Researcher: The target is a protein adenylyltransferase from Methanotrichaceae, possibly just one domain of it, and the binder is a nanobody.

Target sequence: MGTEMTGSNKEEEGSLDEILYILSKNKPVLAERYKVKSLGVFGSQVRGEARRDSDVDILVEFEETPDLFRFMDLEDDLVALLRRRVDLVTKRALKGNIGKRILSEVVEV

Starting nanobody: QVQLQESGGGLVQAGGSLRLSCAASGSISSFYFMTWYRQAPGKQREWVATMTSDGRIWYASSVEGRFTLSRDNAKNTVYLQMNSLKPEDTAVYYCNLDKRYRDYWGQGTQVTVSS

Structure prediction before any mutation:
Amino acid sequence: MGTEMTGSNKEEEGSLDEILYILSKNKPVLAERYKVKSLGVFGSQVRGEARRDSDVDILVEFEETPDLFRFMDLEDDLVALLRRRVDLVTKRALKGNIGKRILSEVVEV
Amino acid sequence: QVQLQESGGGLVQAGGSLRLSCAASGSISSFYFMTWYRQAPGKQREWVATMTSDGRIWYASSVEGRFTLSRDNAKNTVYLQMNSLKPEDTAVYYCNLDKRYRDYWGQGTQVTVSS
Repeated sequence: MGTEMTGSNKEEEGSLDEILYILSKNKPVLAERYKVKSLGVFGSQVRGEARRDSDVDILVEFEETPDLFRFMDLEDDLVALLRRRVDLVTKRALKGNIGKRILSEVVEV
Repeated sequence: QVQLQESGGGLVQAGGSLRLSCAASGSISSFYFMTWYRQAPGKQREWVATMTSDGRIWYASSVEGRFTLSRDNAKNTVYLQMNSLKPEDTAVYYCNLDKRYRDYWGQGTQVTVSS
């Protein structure tokens, strides 16, 4: 049994803590279905610049590289879990200075 | 505060069926996730099946094709229909419902599958 949350539900909706909680709780599902090795959140959510309707930038690493169909299914499942738009980025796709910035700010699940 | 009570467990022979129920003391339509877990003696708790609020359902590979997760919002109840049961399905089954980032657990119901 976890600690009971208090306060306004609407004020806490979409927060980084909420996103991390949902991803952490469902990590076993994603690992089994998609061979997910790691997940992290980056971008505006982590920098404290996100609005309620901001996309959630998620960094993923796989045990086995998925085909396009499985990658899109994972993105759709993440949208369903978070009730938010998701920008799903693989660790392998990170390039140059932008990649270094993402890795320096990512909050792992 | 929402309270959960599992029921429907029991002793059944291999190949048989059981339907587990998870009755909630409040509305289940606002939950984000409705999940069943199971735990056999001496083993770690194992994920079985999850339903999201928008109706997506996922199953562990060990139970897919044999178990069906469903809900009845009018009765505030989540169901796990278990068919073609095997001795390795023997475990205490737990219902977990997540509402507004606080999850709720039932006390569990024992399922025992004999050969």

How does this design sit on the target?

Modeller: All structures and outcomes here are computed, and none has been checked by experiment. Numbering is sequential along each chain, with no antibody scheme.

The nanobody covers a mostly helical surface. In CDR1, its Tyr32 and Phe33 rest against target Ile22, and Phe33 also meets target Leu81. In CDR2, its Arg56 and Trp58 converge on target Asp77, while Ser53 hydrogen bonds to target Arg83. CDR3 faces target Glu13, Glu18, Tyr21 and Lys25, and the framework residues Trp47 and Ser61 reach target Glu32.

Each mutant carries one substitution in the nanobody and is compared with the parent, meaning the best design so far.

Researcher: What does F33R do? Phe33 lies against target Ile22 and Leu81.

Modeller: It comes out behind in the prediction, with no reliable placement on the target. A charged side chain is probably a poor partner for those two hydrocarbon groups.

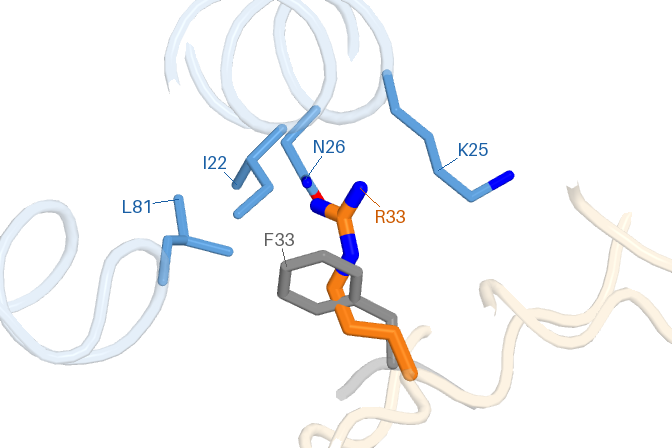
F33R laid onto the parent's pose near target Ile22, Lys25, Asn26 and Leu81, with the old side chain gray, the new one orange and target residues blue. These views use one predicted model apiece and draw its polar contacts as dashes; the discussion ignores those that don't recur across predictions.

Researcher: And R56Y? Arg56 forms a salt bridge with target Asp77 and touches Ala80.

Modeller: Against this parent, the mutant comes out behind, and its pose is uncertain. Tyrosine gives up the charge pairing, but without dependable contacts I cannot say whether that is the cause.

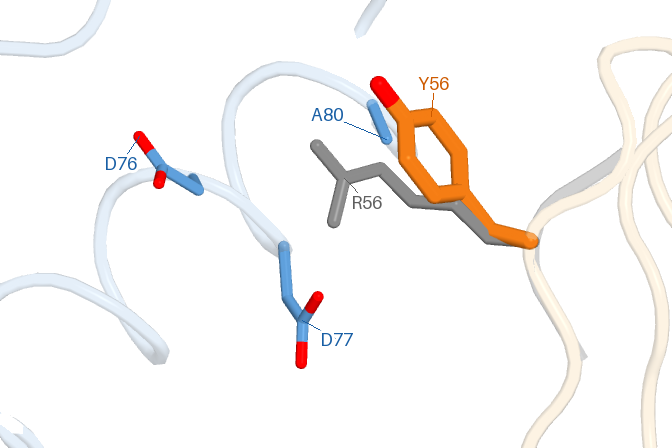
R56Y laid onto the parent's pose, with target Asp76, Asp77 and Ala80.

Researcher: In CDR3, Arg102 only grazes target Tyr21. What about R102Y?

Modeller: The prediction puts it behind, without settling on a binding position. So faint an original contact does not explain the loss, though the loop may accommodate a rigid ring poorly.

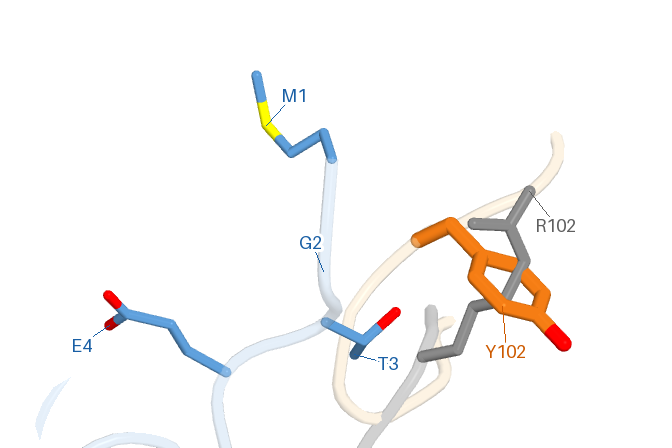
R102Y with target Met1, Gly2, Thr3 and Glu4.

Researcher: R56G removes the side chain that meets target Asp77 and Ala80. How does that fare?

Modeller: It comes out behind, and no trustworthy pose emerges. Glycine offers the carboxylate no side-chain partner and leaves Ala80 uncovered, which plausibly costs CDR2 some of its hold.

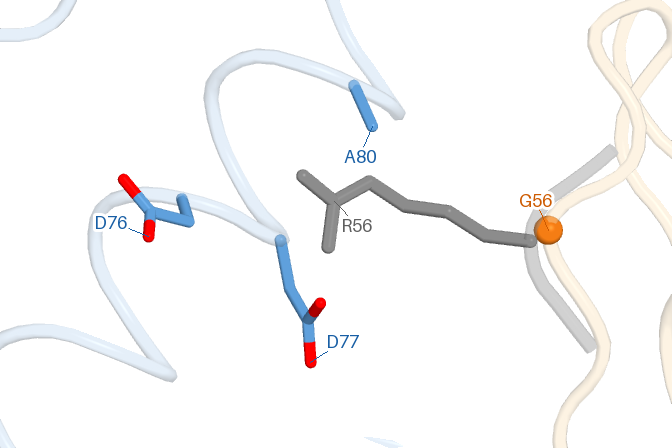
R56G laid onto the parent's pose, with target Asp76, Asp77 and Ala80.

Researcher: Phe31 in CDR1 has no consistent contact with the target. What happens with F31G?

Modeller: This mutant falls behind the parent and cannot be placed with confidence. Contacts do not account for that. Perhaps glycine loosens the loop that presents the neighbouring aromatic residues.

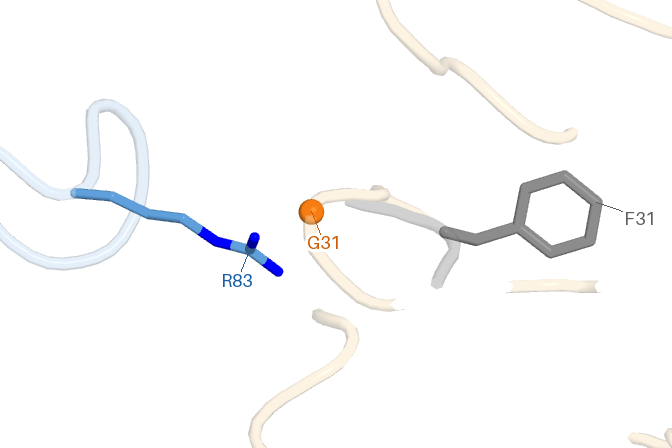
F31G laid onto the parent's pose, with target Arg83.

Researcher: Take R102S, replacing the arginine that brushes target Tyr21.

Modeller: It comes out level in the prediction, so the parent stays. Serine makes no lasting target contact, while the binder's Phe33 gains one with target Lys25. The arginine seems dispensable, even though tyrosine is a poor replacement.

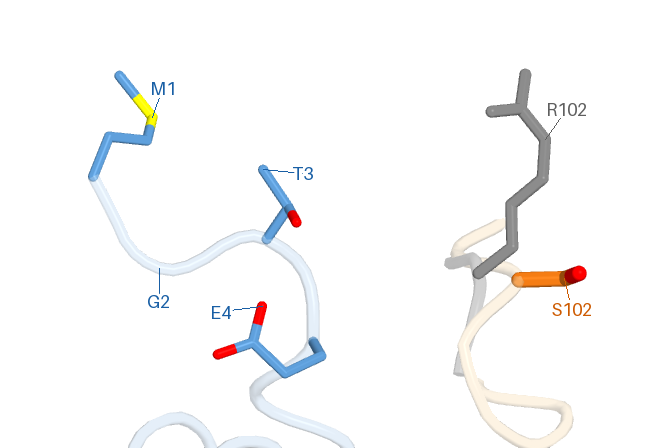
R102S with target Met1, Gly2, Thr3 and Glu4.

Researcher: Tyr32 leans on target Ile22. What does Y32W give?

Modeller: It comes out ahead in the prediction and becomes the parent. Tryptophan keeps the Ile22 contact and extends to target Glu18 and Tyr21. Its broader ring system probably covers more of the helix face, spanning side chains on neighbouring turns.

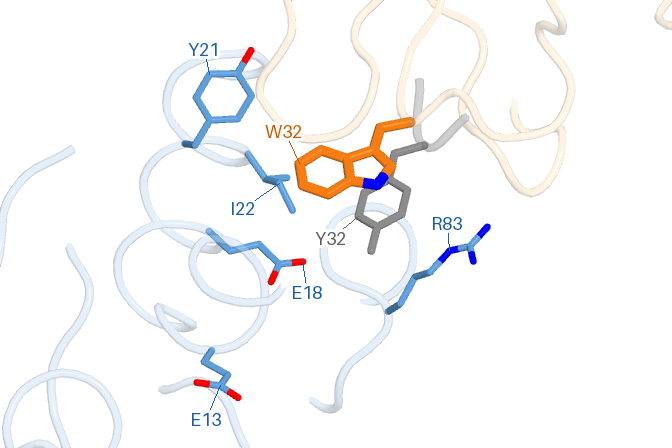
Y32W with target Glu13, Glu18, Tyr21, Ile22 and Arg83.

Researcher: What about D98M? In this parent, CDR3's Asp98 lies against target Tyr21 and Lys25, hydrogen bonding to the first and forming a salt bridge with the second.

Modeller: The mutant lands behind, with its pose unresolved. Methionine can neither pair with the lysine's charge nor accept a hydrogen bond as well as a carboxylate, so the polar interactions are the likely loss.

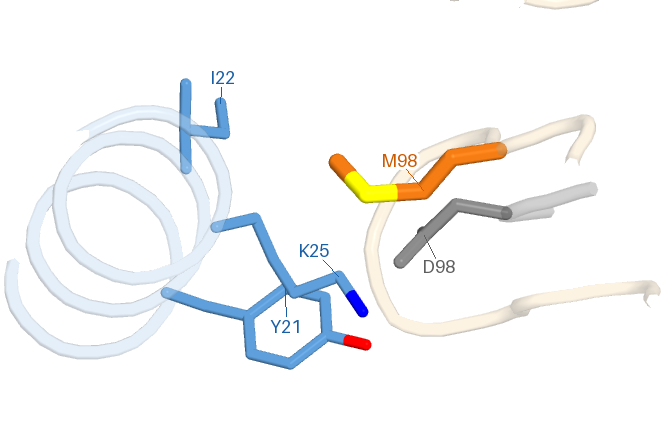
D98M with target Tyr21, Ile22 and Lys25.

Researcher: Arg100, also in CDR3, now just skims target Glu11 and Glu12. How does R100S compare?

Modeller: The two are about even, and the parent is retained. Serine has no persistent target contact. Despite the nearby acidic residues, the arginine apparently contributes little here, perhaps because such exposed charges remain well solvated.

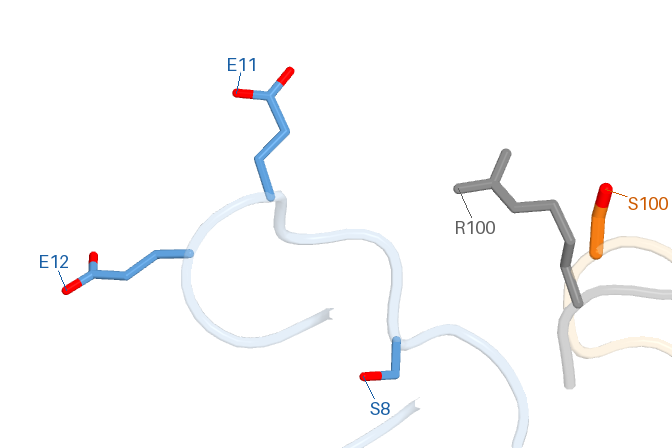
R100S with target Ser8, Glu11 and Glu12.

Researcher: Phe33 currently sits against target Ile22, Asn26 and Leu81. What does F33S do?

Modeller: The prediction leaves it far behind, with no dependable pose. A small polar side chain probably leaves a gap where the ring covered the two hydrophobic residues.

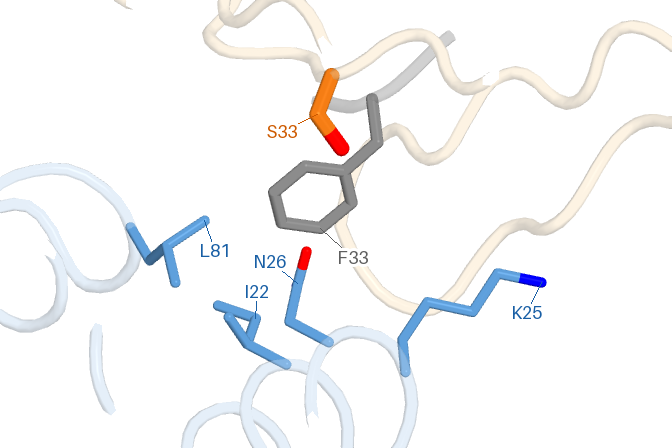
F33S with target Ile22, Lys25, Asn26 and Leu81.

Researcher: And N96K? Asn96, in CDR3, hydrogen bonds to target Lys25.

Modeller: That comes out far behind, and the binder has no well-defined placement. The substitution swaps a hydrogen bond acceptor for a longer, positively charged chain beside the target's own lysine. Repulsion and crowding are both plausible.

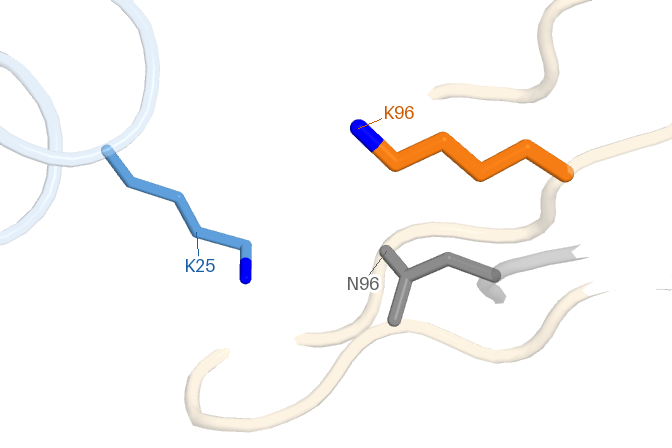
N96K with target Lys25.

Researcher: Tyr59 in CDR2 makes no regular contact with the target. What about Y59T?

Modeller: It ties with the parent, near enough, and is not carried forward. Threonine only brushes target Arg33, suggesting that this side chain matters little to the interface.

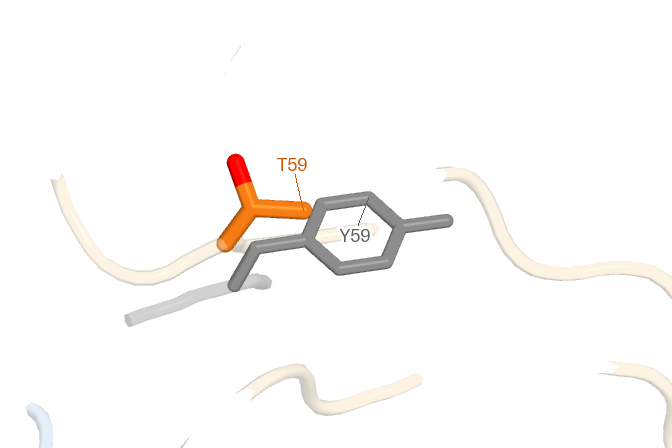
Y59T, with no target residue close enough to be drawn.

Researcher: How does F33V fare, in place of the ring touching target Ile22, Asn26 and Leu81?

Modeller: Far behind in the prediction, and without a credible pose. Valine is hydrophobic but short. Together with arginine and serine, it suggests that this position needs both nonpolar character and the reach of the ring.

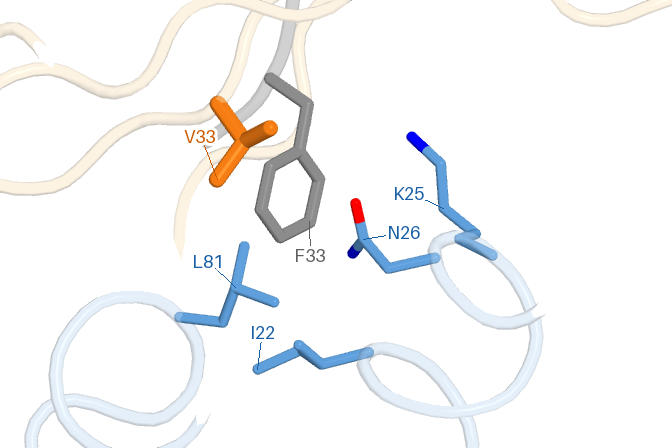
F33V with target Ile22, Lys25, Asn26 and Leu81.

Researcher: Trp58 contacts target Val29, Arg33, Asp77 and Leu81. What happens with W58L?

Modeller: The mutant comes out ahead and takes over as parent. Leucine retains Val29, Arg33 and Asp77, though it loses Leu81 in this model. Meanwhile the binder's Trp47 comes against target Arg33, and the backbone of its Tyr59 hydrogen bonds to that arginine. The smaller side chain may let this part of the nanobody settle more snugly.

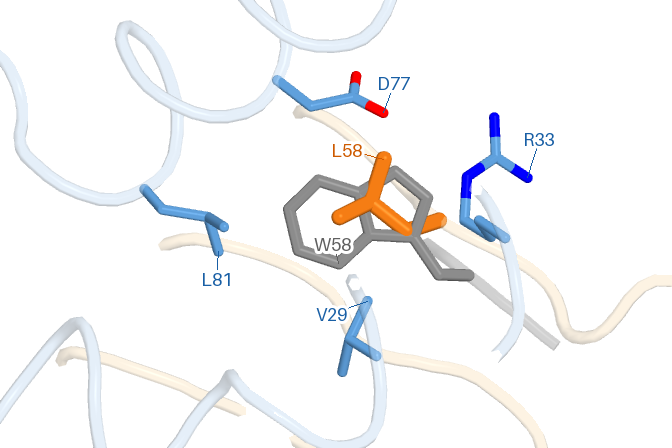
W58L with target Val29, Arg33, Asp77 and Leu81.

Researcher: Thr52 in CDR2 lightly touches target Ala80 and Leu81. What about T52N?

Modeller: The prediction places it behind. Asparagine keeps only a glancing contact with Ala80. An amide may suit this nonpolar spot less than threonine with its methyl group, although contacts this faint are thin evidence.

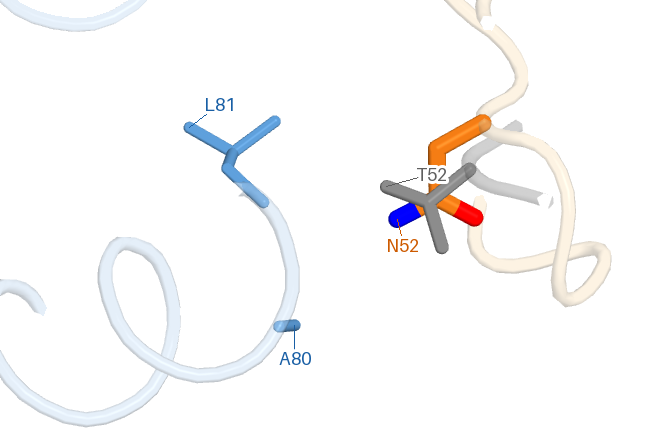
T52N with target Ala80 and Leu81.

Researcher: What does R56Y do in the present parent? Arg56 lies along target Asp76, Asp77 and Ala80, with a salt bridge to Asp77.

Modeller: Here it comes out ahead, making it the new parent. Tyrosine hydrogen bonds to Asp77 and rests against both Asp77 and Ala80, so it supplies a polar partner along with a flat packing surface.

The same substitution falls behind in the starting design. The parent has since acquired Y32W and W58L, which may seat CDR2 in a way that suits the ring. Leu58 is close by and also touches Asp77, but no mutant separates its influence from that of Trp32.

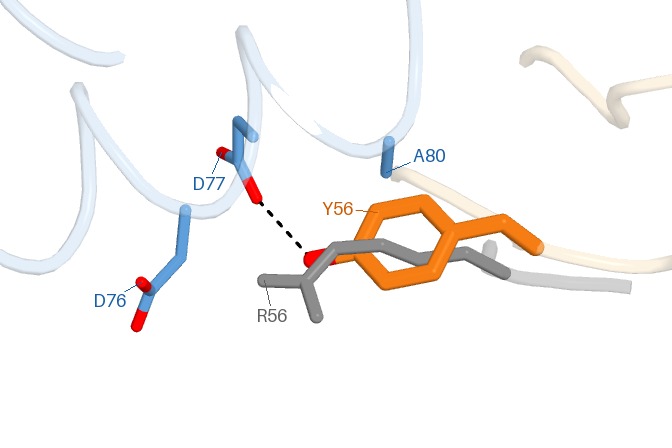
R56Y with target Asp76, Asp77 and Ala80.

Researcher: Thr50 in CDR2 makes marginal contact with target Asn26 and Val29. How about T50M?

Modeller: It trails the parent in the prediction. Methionine only grazes target Asn26 and Leu81, and the binder's Leu58 loses a contact with Leu81 that it has regained in this parent. The longer chain may disturb its neighbours while adding little itself.

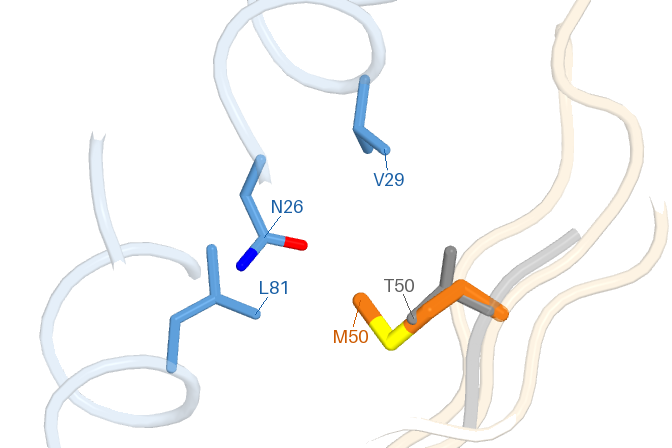
T50M with target Asn26, Val29 and Leu81.

Researcher: Consider Y56M, where the tyrosine hydrogen bonds to target Asp77 and lies against it and Ala80.

Modeller: This one comes out far behind. Methionine still touches Ala80, but both the hydrogen bond and the packing with Asp77 disappear. Arginine and tyrosine can each donate a hydrogen bond to that carboxylate, whereas methionine and glycine side chains cannot, which suggests Asp77 needs a polar partner.

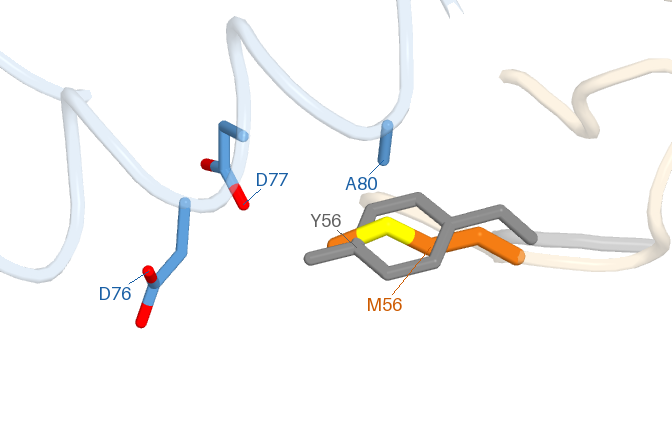
Y56M with target Asp76, Asp77 and Ala80.

Researcher: And T50A, at the threonine that skims target Asn26 and Val29?

Modeller: The prediction has it far behind, with no convincing pose. Those light contacts do not explain so large a drop. Since both a longer and a shorter side chain do worse, threonine may help shape the binder's own surface.

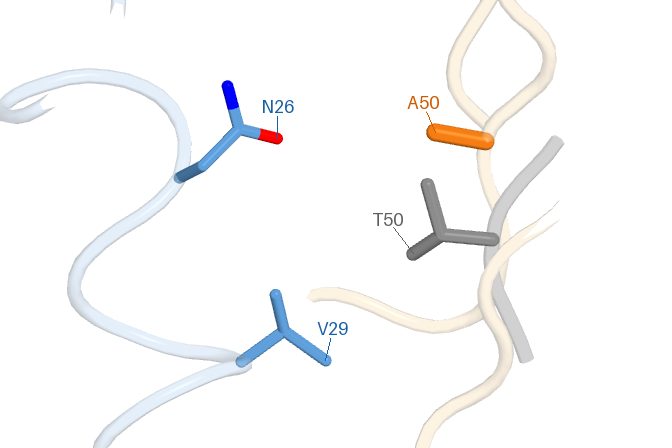
T50A with target Asn26 and Val29.

Researcher: Which design is best overall?

Modeller: The one carrying Y32W, R56Y and W58L. It comes out far ahead of the start in the prediction, although its modelled interface is only moderately confident.

Its sequence is: QVQLQESGGGLVQAGGSLRLSCAASGSISSFWFMTWYRQAPGKQREWVATMTSDGYILYASSVEGRFTLSRDNAKNTVYLQMNSLKPEDTAVYYCNLDKRYRDYWGQGTQVTVSS

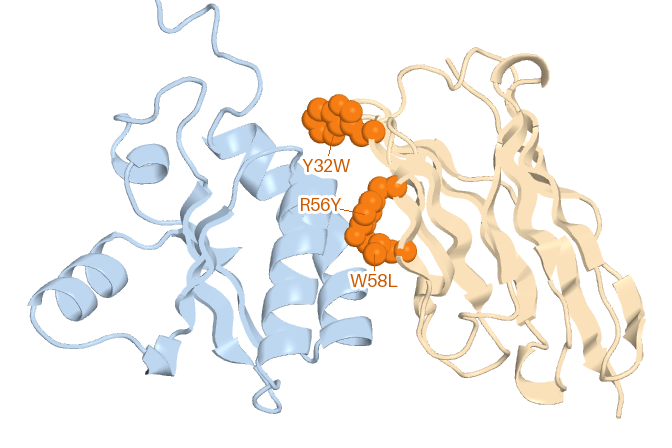
The whole final complex, with the target pale blue, the binder pale orange and the side chains that differ from the start as orange spheres.

Researcher: So what does this target want from a binder?

Modeller: The predictions favor broad aromatic side chains on the helix bearing target Glu18, Tyr21 and Ile22. Binder Trp32 spans those residues, and Phe33 finishes against target Ile22, Lys25 and Asn26. Position 33 does poorly with small or positively charged replacements.

Around target Lys25, they favor acceptors and negative charge: binder Asn96 supplies a hydrogen bond, and Asp98 and Asp103 form salt bridges. Avoid a lysine at 96 or a methionine at 98.

At target Asp77 and Ala80, they favor a side chain that both packs and donates a hydrogen bond. Tyrosine at binder position 56 does this best, but only shows its advantage with Trp32 and Leu58 present. Leucine is preferred to tryptophan at 58, against target Val29, Arg33, Asp77 and Leu81. The binder's Trp47, Ser61 and Glu64 also engage the Glu32 and Arg33 region of the target, and its Ser53 bonds to target Arg83, though no substitution tests these.

Finally, little contact does not mean a position is free. Binder positions 59, 100 and 102 tolerate the small polar replacements tried, but the predictions favor keeping Phe31, Thr50 and Thr52, and avoiding tyrosine at 102.